The target is a HipA family toxin from a type II toxin-antitoxin system of Corynebacterium. Its site is a largely helical surface with an adjoining loop, where hydrophobic and charged side chains lie close together.

Target sequence: MENEAACYQLLTKNKLRIELSKVEVLHDKHGRSRLLVHRFDRTPKGKIPVEDAGQVLGIWPADKYLVSYEDIAQALTKVCASPILATRNLAFQIAVAWLSGNGDLHAKNISIINKGRGFEISPIYDIPSTAVYGDTTMALEIQGSKKDLSQKKFLKFCTSIGLPEKTAMSVANAALLATENAAETILASGNFDTRMNRDLARVLKHRRSAWGA

Starting binder, a 124-residue nanobody: QVQLQESGGGLVQAGGSLRLSCTVSGRIGSRYALGWFRQAAGKGREFVAAMIWNSGSTYHTDSVKGRFTISKDSAKNTMYLQMNSLKPEDTAVYYCAHDPIPIASPNELLYDNWGQGTQVTVSS

In silico complex, binder last:
């Protein structure tokens, strides 16, 4: 997806140095764009163990949309070698999803990987902006809602999962910086009509303003 | 601290029935799951069944579905496991466990508190 490639581009130089999946934009013989995402769980020496958050939680098929980001965070702190790093990186991923308009950050798009030192959160992957198409909610609940994630609610989320407020502010600021040009970058990635352009720009500007930017 | 006490285990003939109880005390909150796990001699611990406390939704592993039933008595803070049509392969120590995540997960790693277990032995 062209807008997903733009979202990868936004996050390439985040201040927290959180890893992203490696991607390439390919063009077919008709000029259509394809996004190739390189697997982070394959090396010349074989496969690296990976589990998505849905697998970690053991979510029953009938209940797959009933978990919250707090539920995911609680499970990850139990299984990851560094609970603080896992929760910090998850919090960053959630903040960026909100500030770039990614409504598809569900349990299958959050993973852990074991590179031989225990489980840690994987590189970030599957990060399209859905807000450009009118889907302006988070995929899962955070602080009891999928909407209106203010900086205050984000900080409460962070402290509820064990992040100190100072670290939570650092994550929020890093997410604001990484997404500074999100609307412009996403809109440049494709052919969006006038309404889509206006709506995305308005939504992201409002969200950033609610976080003090 | 959450505390769990199992009871109701014992020796029973194949085809028979037992009812296990799990009484929960301490600071348990309002959103959680309780699970039954079992461990046969020389084997790992395996998921049997679980319930989301508030909603009463129940989940069972395939091998016990239709034979085992979870229920609760909210006034007594007690979960039950009714085990019918028991088979020798049901022989194990049965554990009750508490998970603060209210999803009734089969993943034992998510359960924070465990009872001491009760032995169930099914003879041929």
């Amino acid at each position: 997806m062209e807008n997903e490639a733009a979202c990868y581009q936004l996050l390439t130089k985040n201040k927290l140095r959180i890893e992203l999946s490696k991607v390439e934009v390919l063009h077919d013989k008709h000029g259509r764009s394809r996004l190739l995402v390189h697997r982070f769980d394959r090396t010349p020496k074989g496969k690296i163990p990976v589990e998505d958050a849905g697998q970690v939680l053991g979510i029953w098929p009938a209940d797959k949309y009933l978990v919250s980001y707090e539920d995911i965070a609680q499970a990850l702190t139990k299984v990851c070698a560094s609970p603080i790093l896992a929760t910090r990186n998850l919090a960053f991923q959630i903040a960026v999803a909100w500030l770039s308009g990614n409504g598809d950050l569900h349990a299958k798009n959050i993973s852990i990987i074991n590179k031989g030192r225990g489980f840690e959160i994987s590189p970030i992957y599957d990060i399209p902006s859905t807000a450009v198409y009118g889907d302006t909610t988070m995929a899962l609940e955070i602080q009891g809602s999928k909407k209106d994630l203010s900086q205050k609610k984000f900080l409460k989320f962070c402290t509820s999962i064990g992040l100190p407020e100072k670290t939570a502010m650092s994550v929020a600021n890093a997410a604001l910086l990484a997404t500074e040009n999100a609307a412009e970058t996403i809109l440049a990635s494709g052919n969006f009509d006038t309404r889509m352009n206006r709506d995305l720009a308005r939504v992201l500007k409002h969200r950033r303003s609610a976080w003090g930017a | 601290q959450v505390q769990l006490q199992e009871s109701g285990g014992g020796l029973v003939q194949a085809g028979g029935s037992l009812r296990l109880s799990c009484t929960v005390s301490g600071r348990i909150g309002s959103r959680y799951a309780l699970g039954w796990f079992r461990q046969a001699a020389g084997k790992g611990r395996e998921f049997v069944a679980a319930m989301i406390w508030n909603s009463g939704s129940t989940y069972h592993t395939d091998s016990v579905k239709g034979r085992f039933t979870i229920s609760k008595d909210s006034a007594k803070n007690t979960m039950y496991l009714q085990m019918n049509s028991l088979k020798p392969e049901d022989t194990a120590v049965y554990y009750c466990a508490h998970d603060p995540i209210p999803i009734a997960s089969p993943n034992e790693l998510l359960y924070d508190n465990w009872g001491q277990g009760t032995q169930v032995t099914v003879s041929s």

Each chain is numbered sequentially, without an antibody numbering scheme. All structures and binding outcomes here are a model's predictions, and none is an experimental measurement.

The starting nanobody lays CDR3 against target V56, L57, A75 and K78, while its framework F47 and CDR2 Y59 meet target W60. Each mutant is made from and compared with the incumbent, the best design so far.

The first mutant is Y59T+I103W+Y111N. Binder Y59 rests against target W60 and D63, hydrogen-bonding to the latter; in CDR3, I103 touches target L57 and Y111 has no steady partner. The predicted effect is strongly negative, and the model cannot place the binder confidently. Lost aromatic packing or crowding by tryptophan could be responsible.

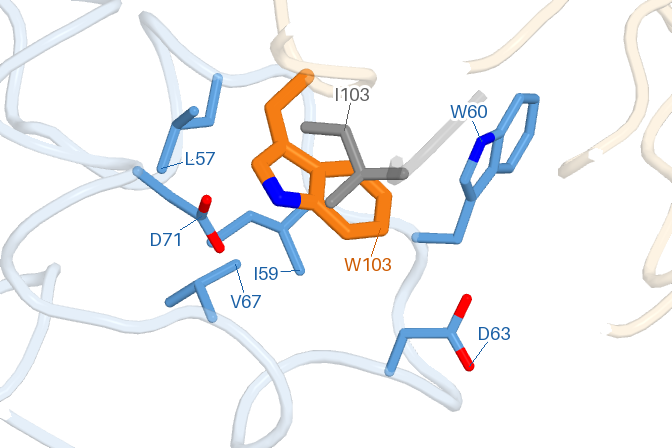
I103W overlaid on the incumbent's pose near target L57, I59 and V67, with the old side chain gray, the new orange and target residues blue. Only one of the repeated predictions is pictured each time, with dashes for its possible hydrogen bonds; some don't hold up in repeat predictions, and the text doesn't count them.

Y59E+S105A replaces the same tyrosine and CDR3 S105, which hydrogen-bonds to the backbone of target L57. By the model, this mutant is far less likely to bind. No reliable pose emerges, plausibly because glutamate repels target D63 and alanine lacks the bonding hydroxyl.

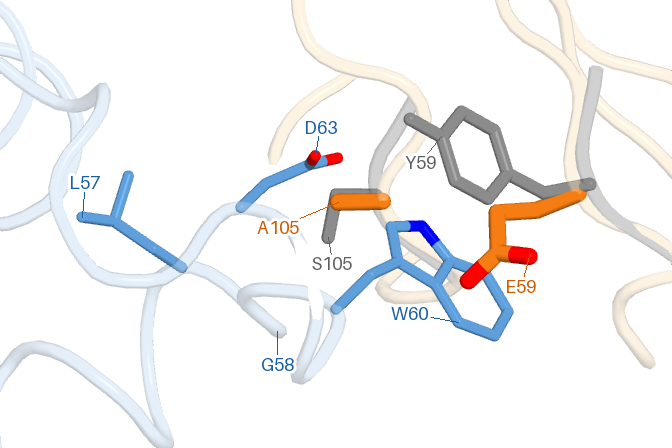
Y59E+S105A overlaid on the incumbent's pose, with target L57, G58, W60 and D63.

In Y59M+L110T, the tyrosine changes along with CDR3 L110, which packs against target L57 and A75 and bonds through its backbone to K78. Predicted binding falls sharply, leaving the placement uncertain. Both changes may weaken packing, but their shares cannot be separated.

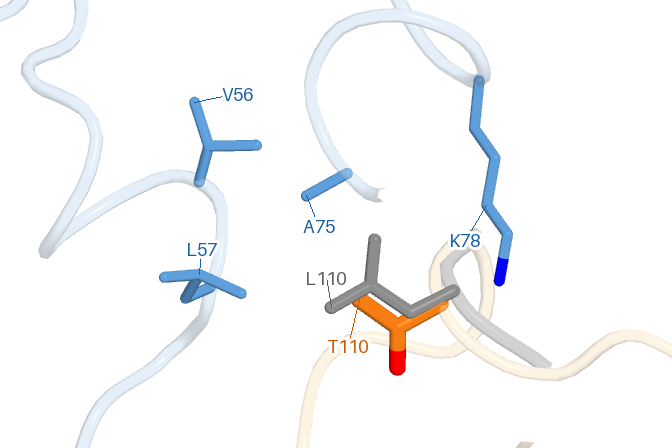
L110T superposed on the incumbent's pose beside target V56, L57, A75 and K78.

L110I alone alters the leucine facing target L57 and A75. The predicted effect is strongly negative, with no dependable pose. Since isoleucine keeps the size and hydrophobicity but branches nearer the backbone, shape seems to matter in this background.

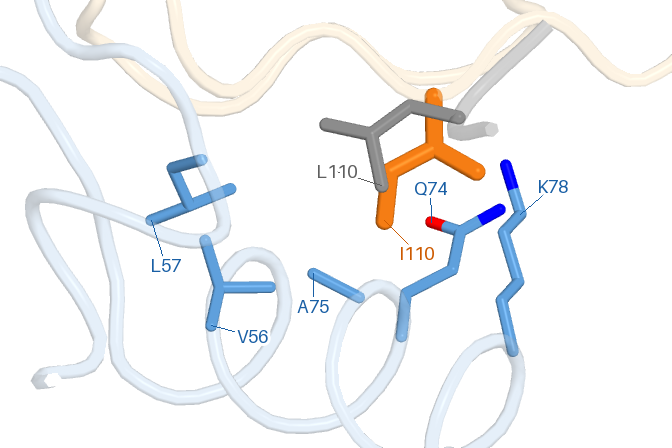
L110I overlaid on the incumbent's pose near target L57, A75 and K78.

Y59K+N107M replaces the tyrosine beside target W60 and D63, and the CDR3 asparagine that bonds to the backbone of target V56. The mutant is less likely to bind, by the model, and its pose is unresolved. Any attraction between lysine and D63 apparently fails to offset losing the ring and the amide.

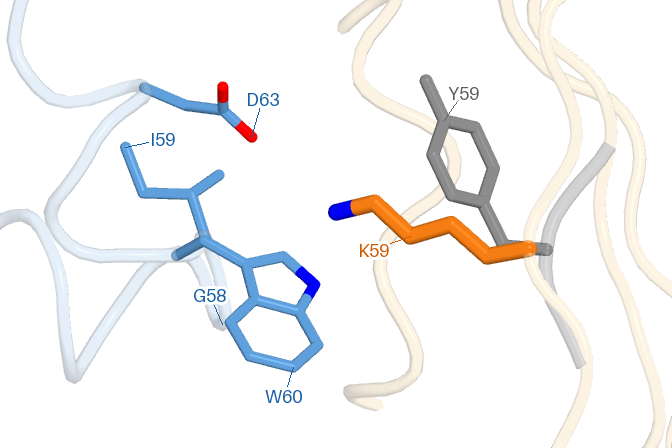
Y59K beside target W60 and D63.

G29S+A104G+L109A spans CDR1 and CDR3. Binder G29 has no stable contact, A104 bonds through its backbone to target W60, and L109 grazes target K78 and V79. The predicted effect is neutral, so the incumbent stays. G104 keeps the bond, which needs no side chain, S29 remains unengaged and A109 brushes K78. Binder D112 loses its salt bridge to K78 without evident net cost.

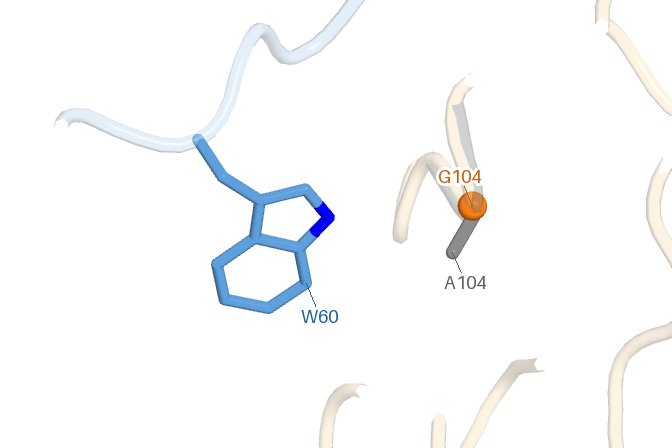
A104G next to target W60.

L110G removes the side chain lying against target L57 and A75. The model finds binding far less likely and settles on no pose. Glycine probably leaves a hydrophobic gap and loosens the loop.

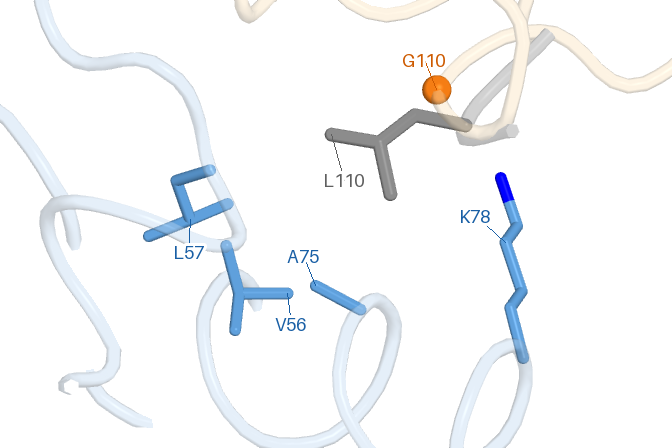
L110G superposed on the incumbent's pose, with target V56, L57, A75 and K78.

I101N+S105K+P106Q lies wholly in CDR3. Binder I101 touches target L57, D71, Q74 and A75, S105 bonds to the L57 backbone, and P106 sits against target G58 and W60. The predicted effect is negative. No trustworthy pose explains it, though polar asparagine may suit the isoleucine's niche poorly.

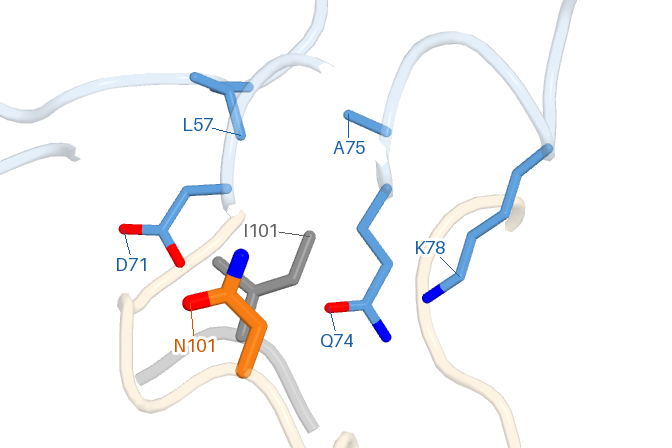
I101N overlaid on the incumbent's pose among target L57, D71, Q74 and A75.

Y59M+L110W+D112Y alters the tyrosine on target W60, the leucine on L57 and A75, and the CDR3 aspartate paired with K78. This mutant is much less likely to bind, by the model, and cannot be placed reliably. Tryptophan may be too bulky, and both a ring at 59 and a charge at 112 are lost.

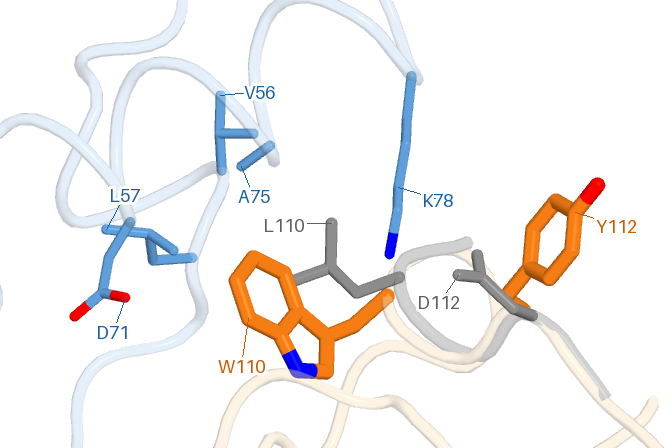
L110W+D112Y superposed on the incumbent's pose near target L57, A75 and K78.

I103P+L109I changes one residue touching target L57 and another skimming K78 and V79. A large negative effect is predicted, without a clear pose. Proline may distort the CDR3 backbone, although its effect is not isolated.

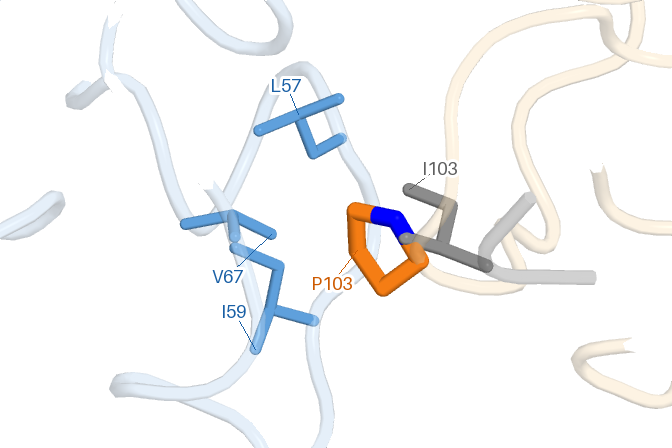
I103P with target L57, I59 and V67.

S57R+L109R replaces CDR2 S57, which has no steady partner, and the leucine at the edge of target K78 and V79. The predicted effect is positive, and this mutant becomes the incumbent. Binder R57 forms a salt bridge with target D63, while R109 forms one with E51 and packs against V79. Both arginines appear to reach acids that the old residues leave unused, and either could supply the gain.

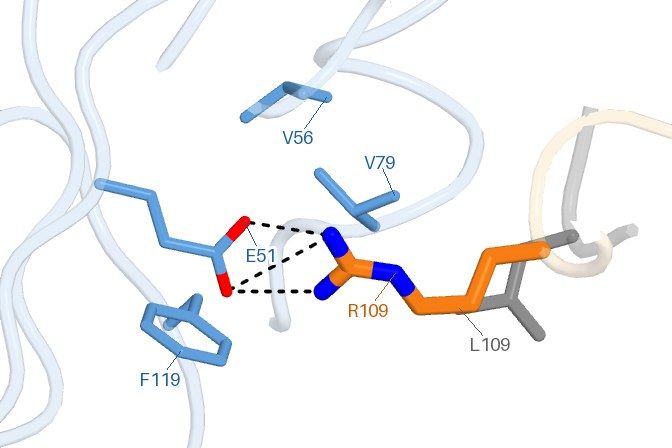
L109R among target E51, V56, V79 and F119.

In T58A+I103V+L110I, CDR2 T58 has no lasting contact, I103 touches target L57, and L110 touches L57 and A75. By the model, binding is more likely, and all three changes carry forward. A58 stays free, V103 retains L57, and I110 packs against target V56 and L57 while keeping the backbone bond to K78. Binder R57, I101 and N107 gain contacts with target L66, K78 and the Q55 backbone, respectively. L110I, harmful alone, thus seems to depend on context: the smaller valine or the inherited arginines may let the loop settle differently.

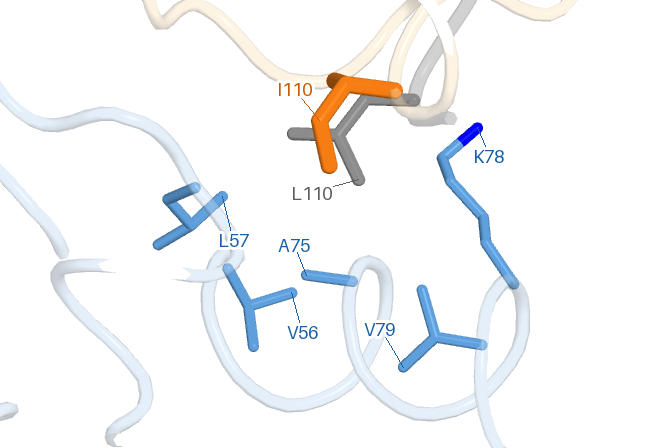
L110I beside target V56, L57, A75 and K78.

P106G+R109A removes the proline against target G58 and W60 and the arginine engaging E51 and V79. The predicted effect is strongly negative, and no pose is convincing. Losing the salt bridge while making the loop more flexible is a plausible cause.

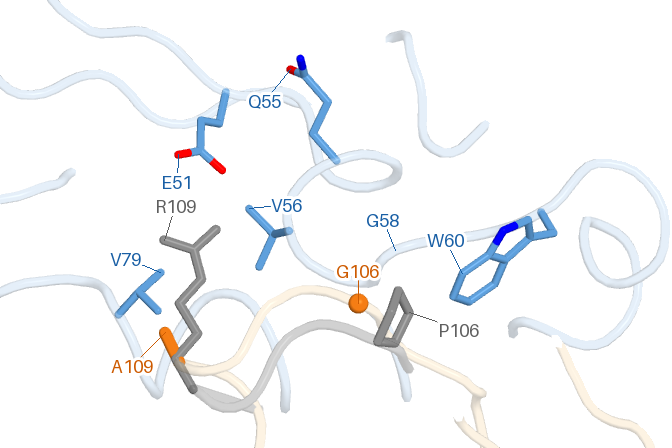
P106G+R109A with target E51, G58, W60 and V79.

P106R changes only that proline beside target G58 and W60. The mutant is more likely to bind, by the model, and takes over as incumbent. R106 keeps the W60 packing, makes a backbone-to-backbone hydrogen bond with G58, and bonds through its side chain to the backbone of target G58 and I59. These bonds seem to outweigh the contacts that binder R57, D99 and A104 lose with target L66, K78 and W60, respectively.

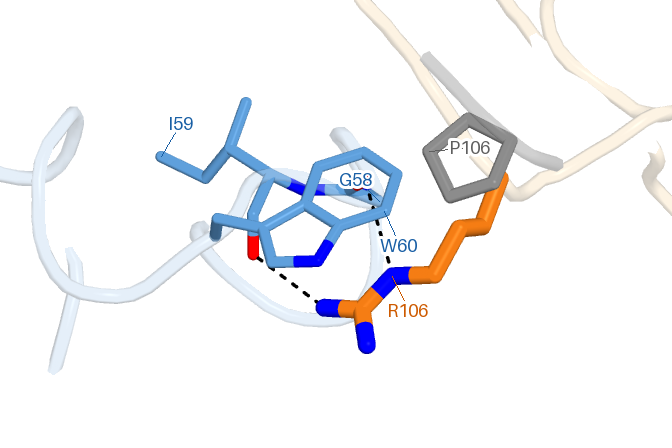
P106R alongside target G58, I59 and W60.

R57K+S105H+R109V replaces the arginines paired with target D63 and E51 and the serine bonded to target L57. Binding becomes far less likely in the model. K57 and H105 preserve their predecessors' bonds, but V109 only grazes target K78 and V79. Contacts around K78 rearrange, and binder I101 leaves target L57 and A75. That shift and the missing E51 bridge are the likeliest costs.

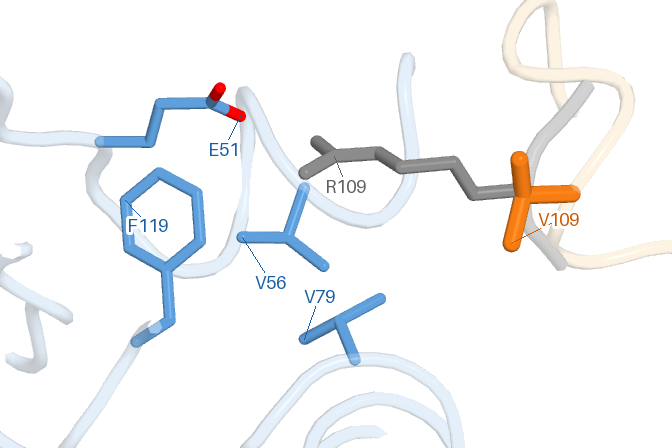
R109V near target E51, V56, V79 and F119.

S105T+R109E again changes the serine on the target L57 backbone and the arginine on E51 and V79. The predicted effect is large and negative. T105 keeps the hydrogen bond and touches target G58, whereas E109 hardly meets the target and binder I110 loses L57. An acid facing E51 probably turns attraction into repulsion, though threonine may contribute.

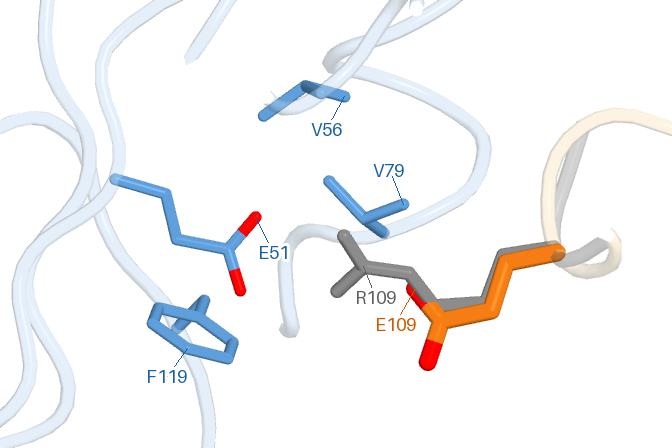
R109E near target E51, V56, V79 and F119.

D99S+P100D moves an acid one step along CDR3. In the incumbent, D99 has no steady contact and P100 leans on target K78. The predicted effect is positive, and both changes are kept. D100 forms a salt bridge with K78, which S99 just brushes; binder R57 adds packing against D63, while I101 loses target L57. The charge appears better placed at position 100.

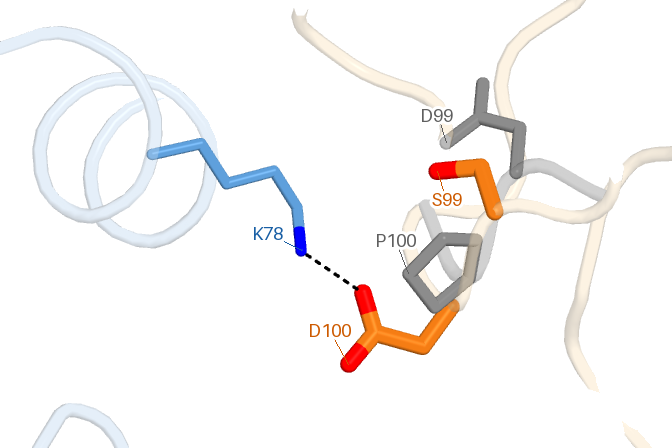
D99S+P100D beside target K78.

This mutant is the best overall and, by the model, far more likely to bind than the starting nanobody. It carries S57R+T58A+D99S+P100D+I103V+P106R+L109R+L110I, and its interface is confidently predicted.

Final sequence: QVQLQESGGGLVQAGGSLRLSCTVSGRIGSRYALGWFRQAAGKGREFVAAMIWNSGRAYHTDSVKGRFTISKDSAKNTMYLQMNSLKPEDTAVYYCAHSDIPVASRNERIYDNWGQGTQVTVSS

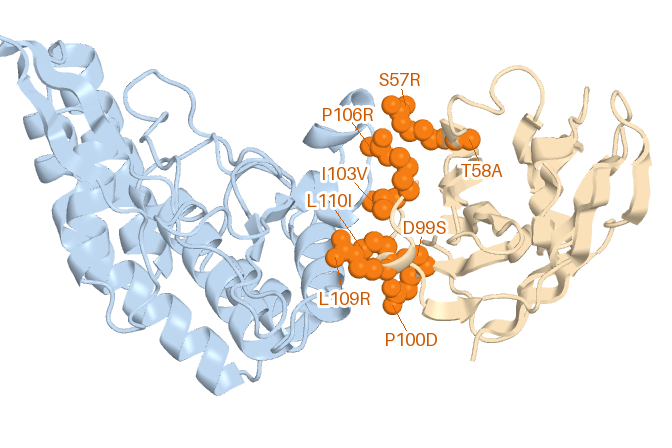
The final complex, with the target pale blue, the binder pale orange and side chains that differ from the start as orange spheres.

Against this target, the predictions favor hydrophobic packing bordered by complementary charges. The binder's aromatic F47 and Y59 cover target W60, its aliphatic I101 lies along D71, Q74, A75 and K78, and V103 meets L57 and I59. Around these, arginines at binder positions 57 and 109 pair with target D63 and E51, and aspartates at 100 and 112 pair with K78. The hydrogen-bonding side chains of binder S105, R106 and N107 engage the target backbone from V56 to I59.

The predictions disfavor every mutant that replaces binder Y59 or gives up R109, as well as those with tryptophan or proline at 103, although these changes always come with others. Position 110 appears to want a medium-sized aliphatic residue, even though it is not among the final steady contacts. Glycine there is strongly disfavored, and isoleucine is accepted only alongside other changes, so even a conservative change needs to be judged in the design that will carry it.